Designing a nanobody against a pyruvate/ketoisovalerate oxidoreductase domain

The target was a pyruvate/ketoisovalerate oxidoreductase catalytic domain-containing protein.

Target sequence: MNIRFTGFGGQGIILSGVIYGWAAILDNKNAIQTQSYGSSARGGACKCDVIIQDSYIYELVPSGNDILVAFSQPAFEKYKKSLIKNGLLFYDSDLVNIDKFDAESYSISATDIAFKEFGQKLFANIIMLGFLNAKTSIINPEAIEESIRHYVPSKFADTNIKAFKLGMKLN

Starting nanobody, numbered sequentially along the chain: QVQLQESGGGLVQAGGSLRLSCVASGRIPEDIIMVWFRQAPGKERKFVAAIEFGKAVYAESVKGRFTISRDNAKNTVHLQMNSLKPEDTAVYYCHSHNFSTGVSYWGKGTQVTVSS

Modelled complex:
Amino acid sequence: MNIRFTGFGGQGIILSGVIYGWAAILDNKNAIQTQSYGSSARGGACKCDVIIQDSYIYELVPSGNDILVAFSQPAFEKYKKSLIKNGLLFYDSDLVNIDKFDAESYSISATDIAFKEFGQKLFANIIMLGFLNAKTSIINPEAIEESIRHYVPSKFADTNIKAFKLGMKLN
Amino acid sequence: QVQLQESGGGLVQAGGSLRLSCVASGRIPEDIIMVWFRQAPGKERKFVAAIEFGKAVYAESVKGRFTISRDNAKNTVHLQMNSLKPEDTAVYYCHSHNFSTGVSYWGKGTQVTVSS
Repeated sequence: MNIRFTGFGGQGIILSGVIYGWAAILDNKNAIQTQSYGSSARGGACKCDVIIQDSYIYELVPSGNDILVAFSQPAFEKYKKSLIKNGLLFYDSDLVNIDKFDAESYSISATDIAFKEFGQKLFANIIMLGFLNAKTSIINPEAIEESIRHYVPSKFADTNIKAFKLGMKLN
Repeated sequence: QVQLQESGGGLVQAGGSLRLSCVASGRIPEDIIMVWFRQAPGKERKFVAAIEFGKAVYAESVKGRFTISRDNAKNTVHLQMNSLKPEDTAVYYCHSHNFSTGVSYWGKGTQVTVSS
């Protein structure tokens, strides 16, 4: 399973990717992570790729993403062709408008929900991670919660776990 | 190539304590995650505790009873298991993982048996 998180810097794109890859190891899976930053001068798109597998395979690496997560219009436009033909698109409907893009897609108003429920937009990435995992069941939720506790400061851990759990309940 | 060797398992009565050790044959960098897993008979292998950069996390079933620690000078990871319960009976495995390469190592496991 090859997953690409993408958006602008400051939207927690790298954090979402490292949380998910770390959680995969706790869930007795294998994971590889790669990170790439876009140009910061023009609101450069960021990406984090996470490969999650039940077993280790050296011979073949997929050329595209099975799942694409988009948090900005420029990142969606930049990376949309990396999604494989039968891949899944997840996006924040507050920030991304997909025109006639031919893919199975799921969206939530992650930014609006983050602001309404937690008073801050910065929880949108963790809400989306919960939504993504509930739709795909890639990783046991307990493993993701412990990965969140590992990566976020302890005083924010409970709030981020609430955001993750809220995301898992969304349709 | 790294080899992992667990030790410290055995038979103990409920409420007792054991200390597991995992010795690596080579140096393990701080940015390599070290994990203890356990597998009870007929069950899937499950996460117990993990440590990376000196920061530890625990499965809910062991929080407050188990402590993971790392001794870099000895290339050793420990699992201190207190207030043991019969449901802690399992083979305990040491595991290391590198996220950049995808390379993992597994120990052969050590049996822990907790009698009532």

All structures and outcomes below were predicted by modelling, and none was measured in the laboratory.

The first candidate changed the starting design, which served as the template, by K55L in CDR2. K55 lay against the target's H150 and hydrogen-bonded to the backbone of R149 and H150. The change was predicted to impair binding and was dropped. Leucine gave no reliable binding pose. These target residues lie near the end of a helix, where exposed carbonyls suit a positively charged donor, so losing the lysine's amine was the likely cost.

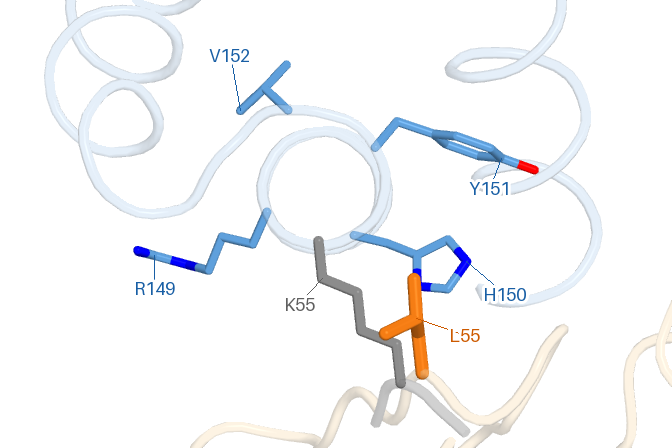
K55L beside target R149, H150, Y151 and V152, with the old side chain in gray, the new one in orange and the target in blue. Dashes in these pictures mark polar contacts in a single prediction; only those that persist from model to model count as bonds in the text.

T101W replaced a CDR3 threonine that only grazed the target's I32 and Y56. Predicted affinity fell sharply, and the template stayed. The complex could no longer be modelled with confidence. Tryptophan may have been too large here, or the loop may have depended on threonine's hydroxyl.

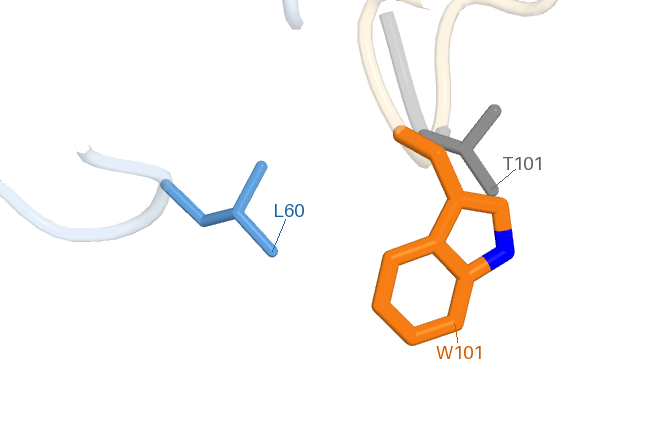
T101W with target L60.

K55T exchanged the lysine bonded to the target's R149 and H150 backbone for a short polar residue. The modelled interaction got weaker, so lysine was retained. Threonine still rested on H150, but the hydrogen bonds were gone. Together with the leucine result, this suggested that the position needed a donor with a long reach.

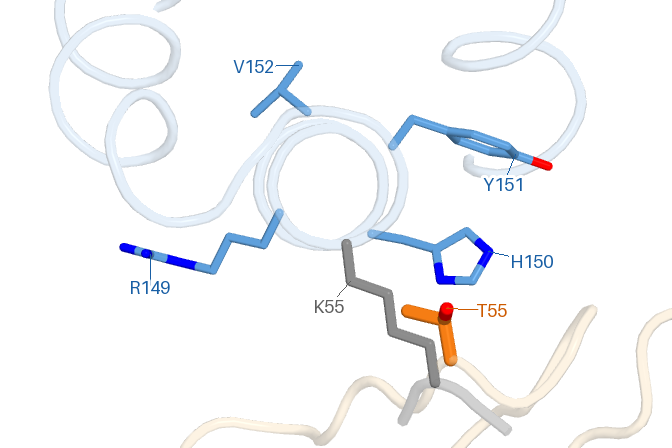
K55T with target R149, H150, Y151 and V152.

H97V+V103E made two changes in CDR3. H97 lay against the target's I25 and hydrogen-bonded to the A31 backbone, while V103 brushed Y56. This candidate ranked far better and became the template. V97 kept the I25 contact without the hydrogen bond, and E103 remained in light contact with Y56. Elsewhere, the nanobody's F99 gained the target's V18 and I32, its framework F37 gained L26, and its I33 lost I25. A smaller, nonpolar residue at 97 may have let the hydrophobic surfaces settle together, but neither change was tried alone, so the credit belonged to the pair.

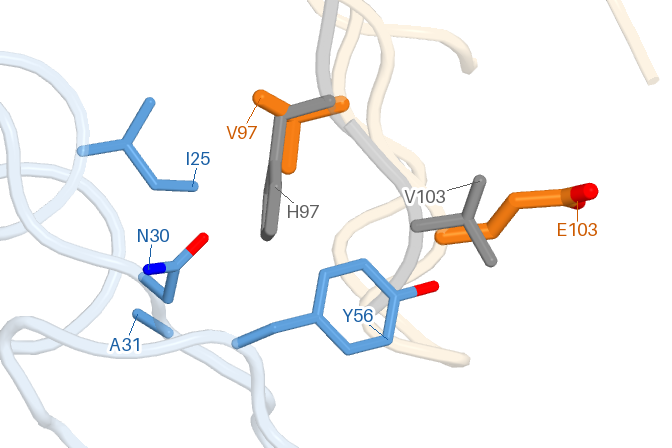
H97V+V103E with target I25, N30, A31 and Y56.

G102N added a side chain to a CDR3 glycine that lightly touched the target's A31, I32 and Y56. Predicted affinity dropped steeply, and the change was discarded. No dependable pose emerged. Glycine fits into tight spaces and permits unusual backbone angles, and the loop may have needed either property.

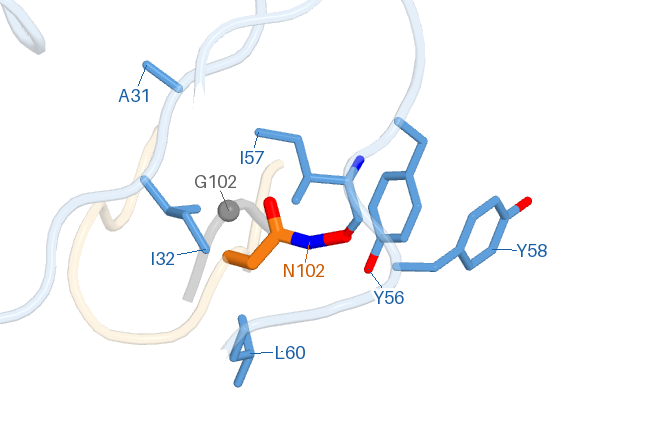
G102N with target A31, I32, Y56, I57, Y58 and L60.

F99E altered the most widely connected CDR3 residue. Its ring lay among the target's V18, G21, W22, I25, A31, I32 and Q33, and its backbone hydrogen-bonded to that of Q33. The candidate ranked far worse, leaving the template as it was. The model could not place it confidently on the target. Glutamate probably failed on two fronts, removing the ring and putting a charge into a largely nonpolar pocket between helix and strand.

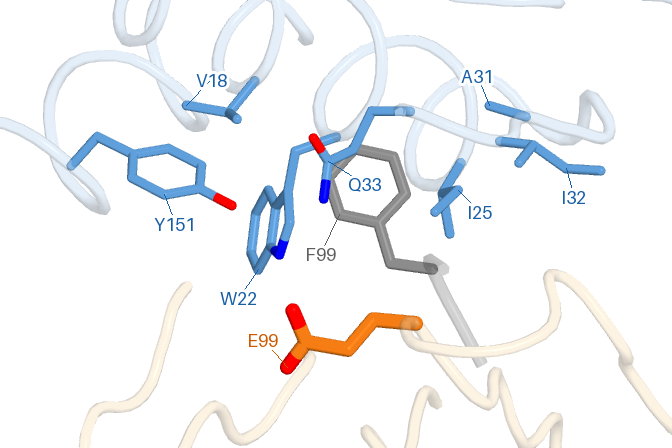
F99E laid onto the template's pose, with target V18, W22, I25, A31, I32, Q33 and Y151.

G102L put a hydrophobic side chain on the glycine that skimmed the target's A31, I32 and Y56. The modelled interaction became much weaker, and glycine stayed. Again the pose was unreliable. Since polar and nonpolar replacements fared alike, the problem was more likely space or backbone geometry than side-chain chemistry.

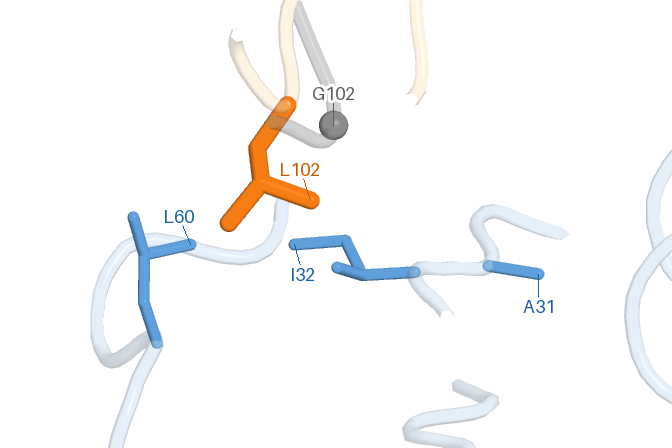
G102L laid onto the template's pose, with target A31, I32 and L60.

S100F enlarged a CDR3 serine that made only glancing contact with the target's I32 and Q33. Predicted affinity rose, and the change was carried into the template. F100 settled against Q33, the strand residue already held by the backbone of the nanobody's F99. A longer side chain probably covered surface that serine could not reach.

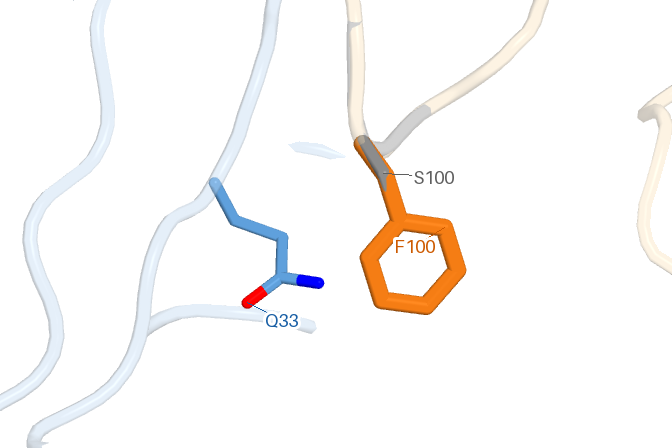
S100F with target Q33.

E52Q removed the charge from a CDR2 glutamate that hydrogen-bonded to the target's W22 and H150 and also leaned on W22. This was predicted to improve binding, and Q52 joined the template. Glutamine kept both hydrogen bonds, though not the packing on W22, and the framework's F47 gained contact with the target's E146. A neutral amide costs less to remove from water than a carboxylate, which may explain the gain beside these rings.

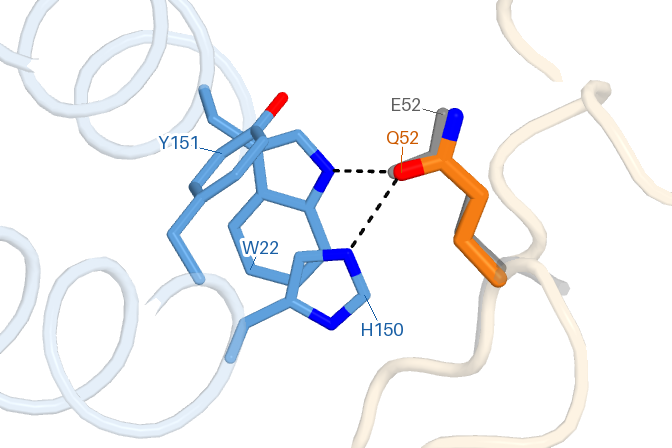
E52Q with target W22, H150 and Y151.

F100K swapped the ring resting on the target's Q33 for a long, charged side chain. Predicted affinity stayed about level, and the template kept F100. Lysine touched I32 and Q33 only lightly. The contacts did not explain the tie, but it suggested that the earlier gain over serine did not require an aromatic ring or close packing on Q33.

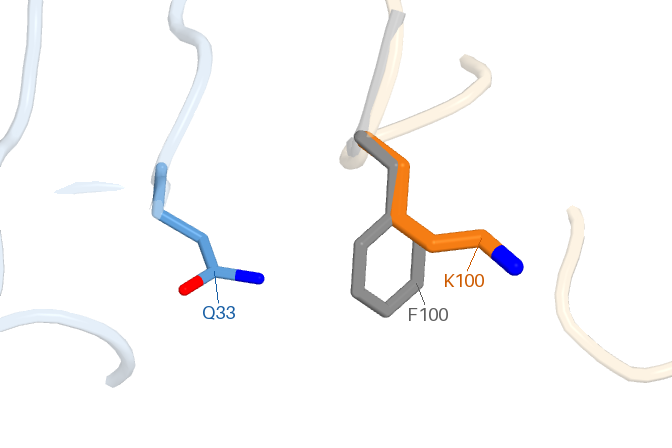
F100K with target Q33.

V35S+G102S introduced serines in CDR1 and CDR3. V35 had marginal contact with the target's I25 and L26, and G102 with I32 and Y56. The pair was predicted to impair binding severely and was not kept. No trustworthy pose was found. The result fitted the earlier sensitivity of position 102, but losing a nonpolar side chain at 35 could also have contributed, and the two effects could not be separated.

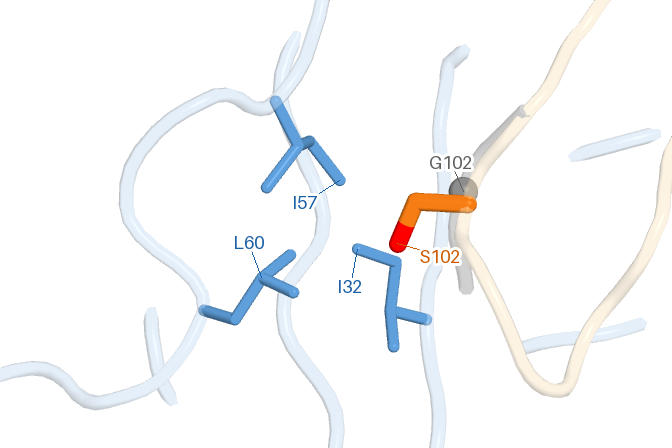
G102S laid onto the template's pose, with target I32, I57 and L60.

I33K changed a CDR1 isoleucine that sat against the target's W22. The modelled interaction weakened greatly, so I33 remained. The lysine variant had no well-defined pose. A flexible, charged side chain was probably a poor substitute for a compact, branched one on this hydrophobic face of the helix.

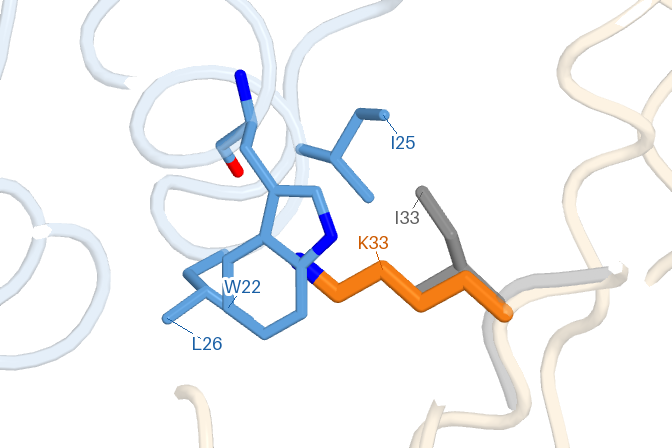
I33K laid onto the template's pose, with target W22, I25 and L26.

T101V replaced a hydroxyl with a methyl group in the CDR3 threonine, which by then just brushed the target's I32 and L60. The candidate ranked far below the template and was set aside. Its pose was uncertain. Valine is nearly the same size as threonine, so bulk could not account for both this result and the tryptophan one. The hydroxyl may have helped to shape the loop, although the contacts with the target did not show such a role.

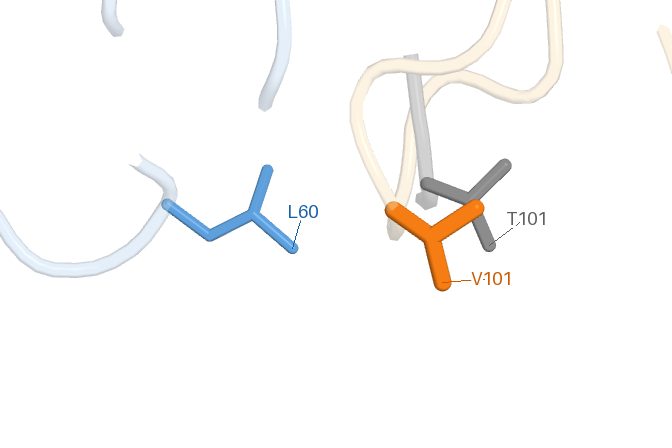
T101V with target L60.

I33L+Y58K combined a CDR1 change with one in CDR2. I33 rested on the target's W22, while the nanobody's Y58 scarcely reached E146. Predicted affinity fell a long way, and neither change was adopted. The model gave no convincing pose. Leucine's different branching may have fitted W22 poorly, or the tyrosine may have supported the nanobody's own structure. With both changed at once, the cause remained open.

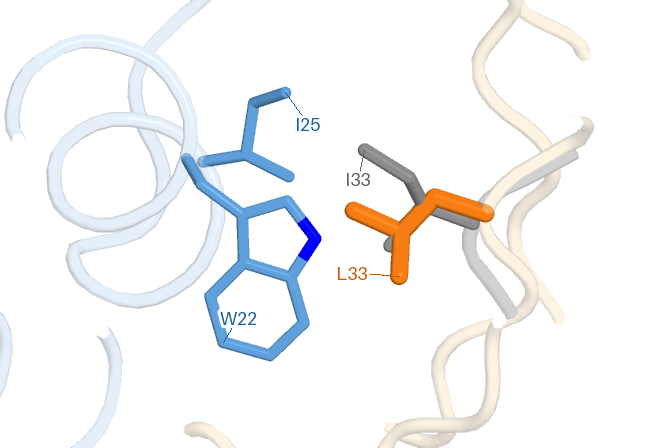
I33L with target W22 and I25.

F99L put a smaller hydrophobic residue in place of the CDR3 ring that spanned the target's helix at V18, G21, W22 and I25 and its strand from A31 to Q33. The modelled interaction got much weaker, and F99 was kept. Leucine preserved the backbone hydrogen bond and the contacts with G21, A31 and Q33, but lost V18, W22, I25 and I32. The nanobody's Q52 gained packing on W22, while its V57 lost R149. Taken with the glutamate result, this suggested that the pocket needed the size and shape of a ring as well as a nonpolar side chain.

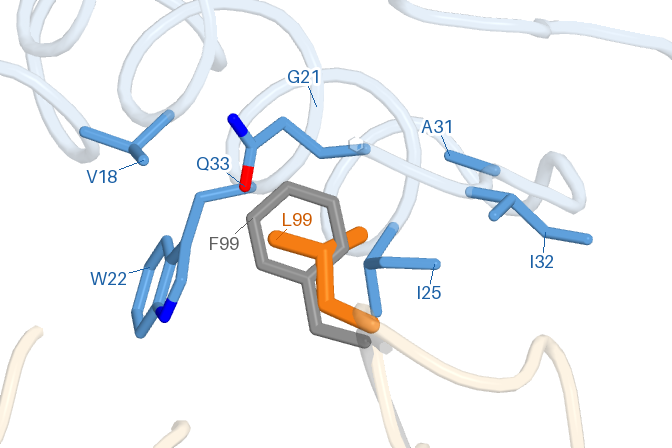
F99L with target V18, G21, W22, I25, A31, I32 and Q33.

The best design overall carried E52Q+H97V+S100F+V103E. It ranked far better than the starting nanobody, and its interface was predicted with confidence.

Final sequence: QVQLQESGGGLVQAGGSLRLSCVASGRIPEDIIMVWFRQAPGKERKFVAAIQFGKAVYAESVKGRFTISRDNAKNTVHLQMNSLKPEDTAVYYCHSVNFFTGESYWGKGTQVTVSS

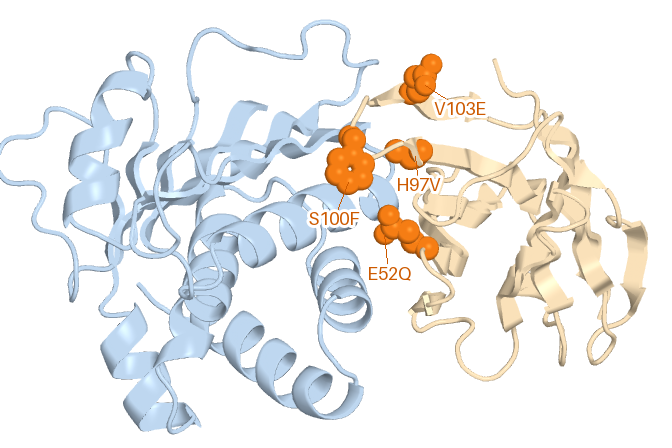
The final complex, with the target in pale blue, the nanobody in pale orange and the side chains that differ from the start as orange spheres.

For this target, the predictions favored a hydrophobic center with polar contacts around it. The nanobody's F99 filled the pocket between helix and strand and bonded to the target's Q33 backbone. Around it, I33 covered the target's W22, V97 met I25, and the framework's F37 and F47 lay on L26. V97 was supported only in combination with E103. In CDR2, the models preferred a neutral hydrogen-bonding glutamine at 52 for the target's W22 and H150, and a long lysine at 55 to reach the H150 backbone. V57 lay along the same helices, and the framework's K63 formed a salt bridge with the target's E146, though neither was varied. Position 100 was more permissive, accepting phenylalanine or lysine about equally.

The predictions argued against a smaller or charged residue at 99, lysine at 33, and loss of the long donor at 55. They also favored leaving T101 and G102 alone: both made little contact with the target, yet every candidate that altered either one ranked far worse.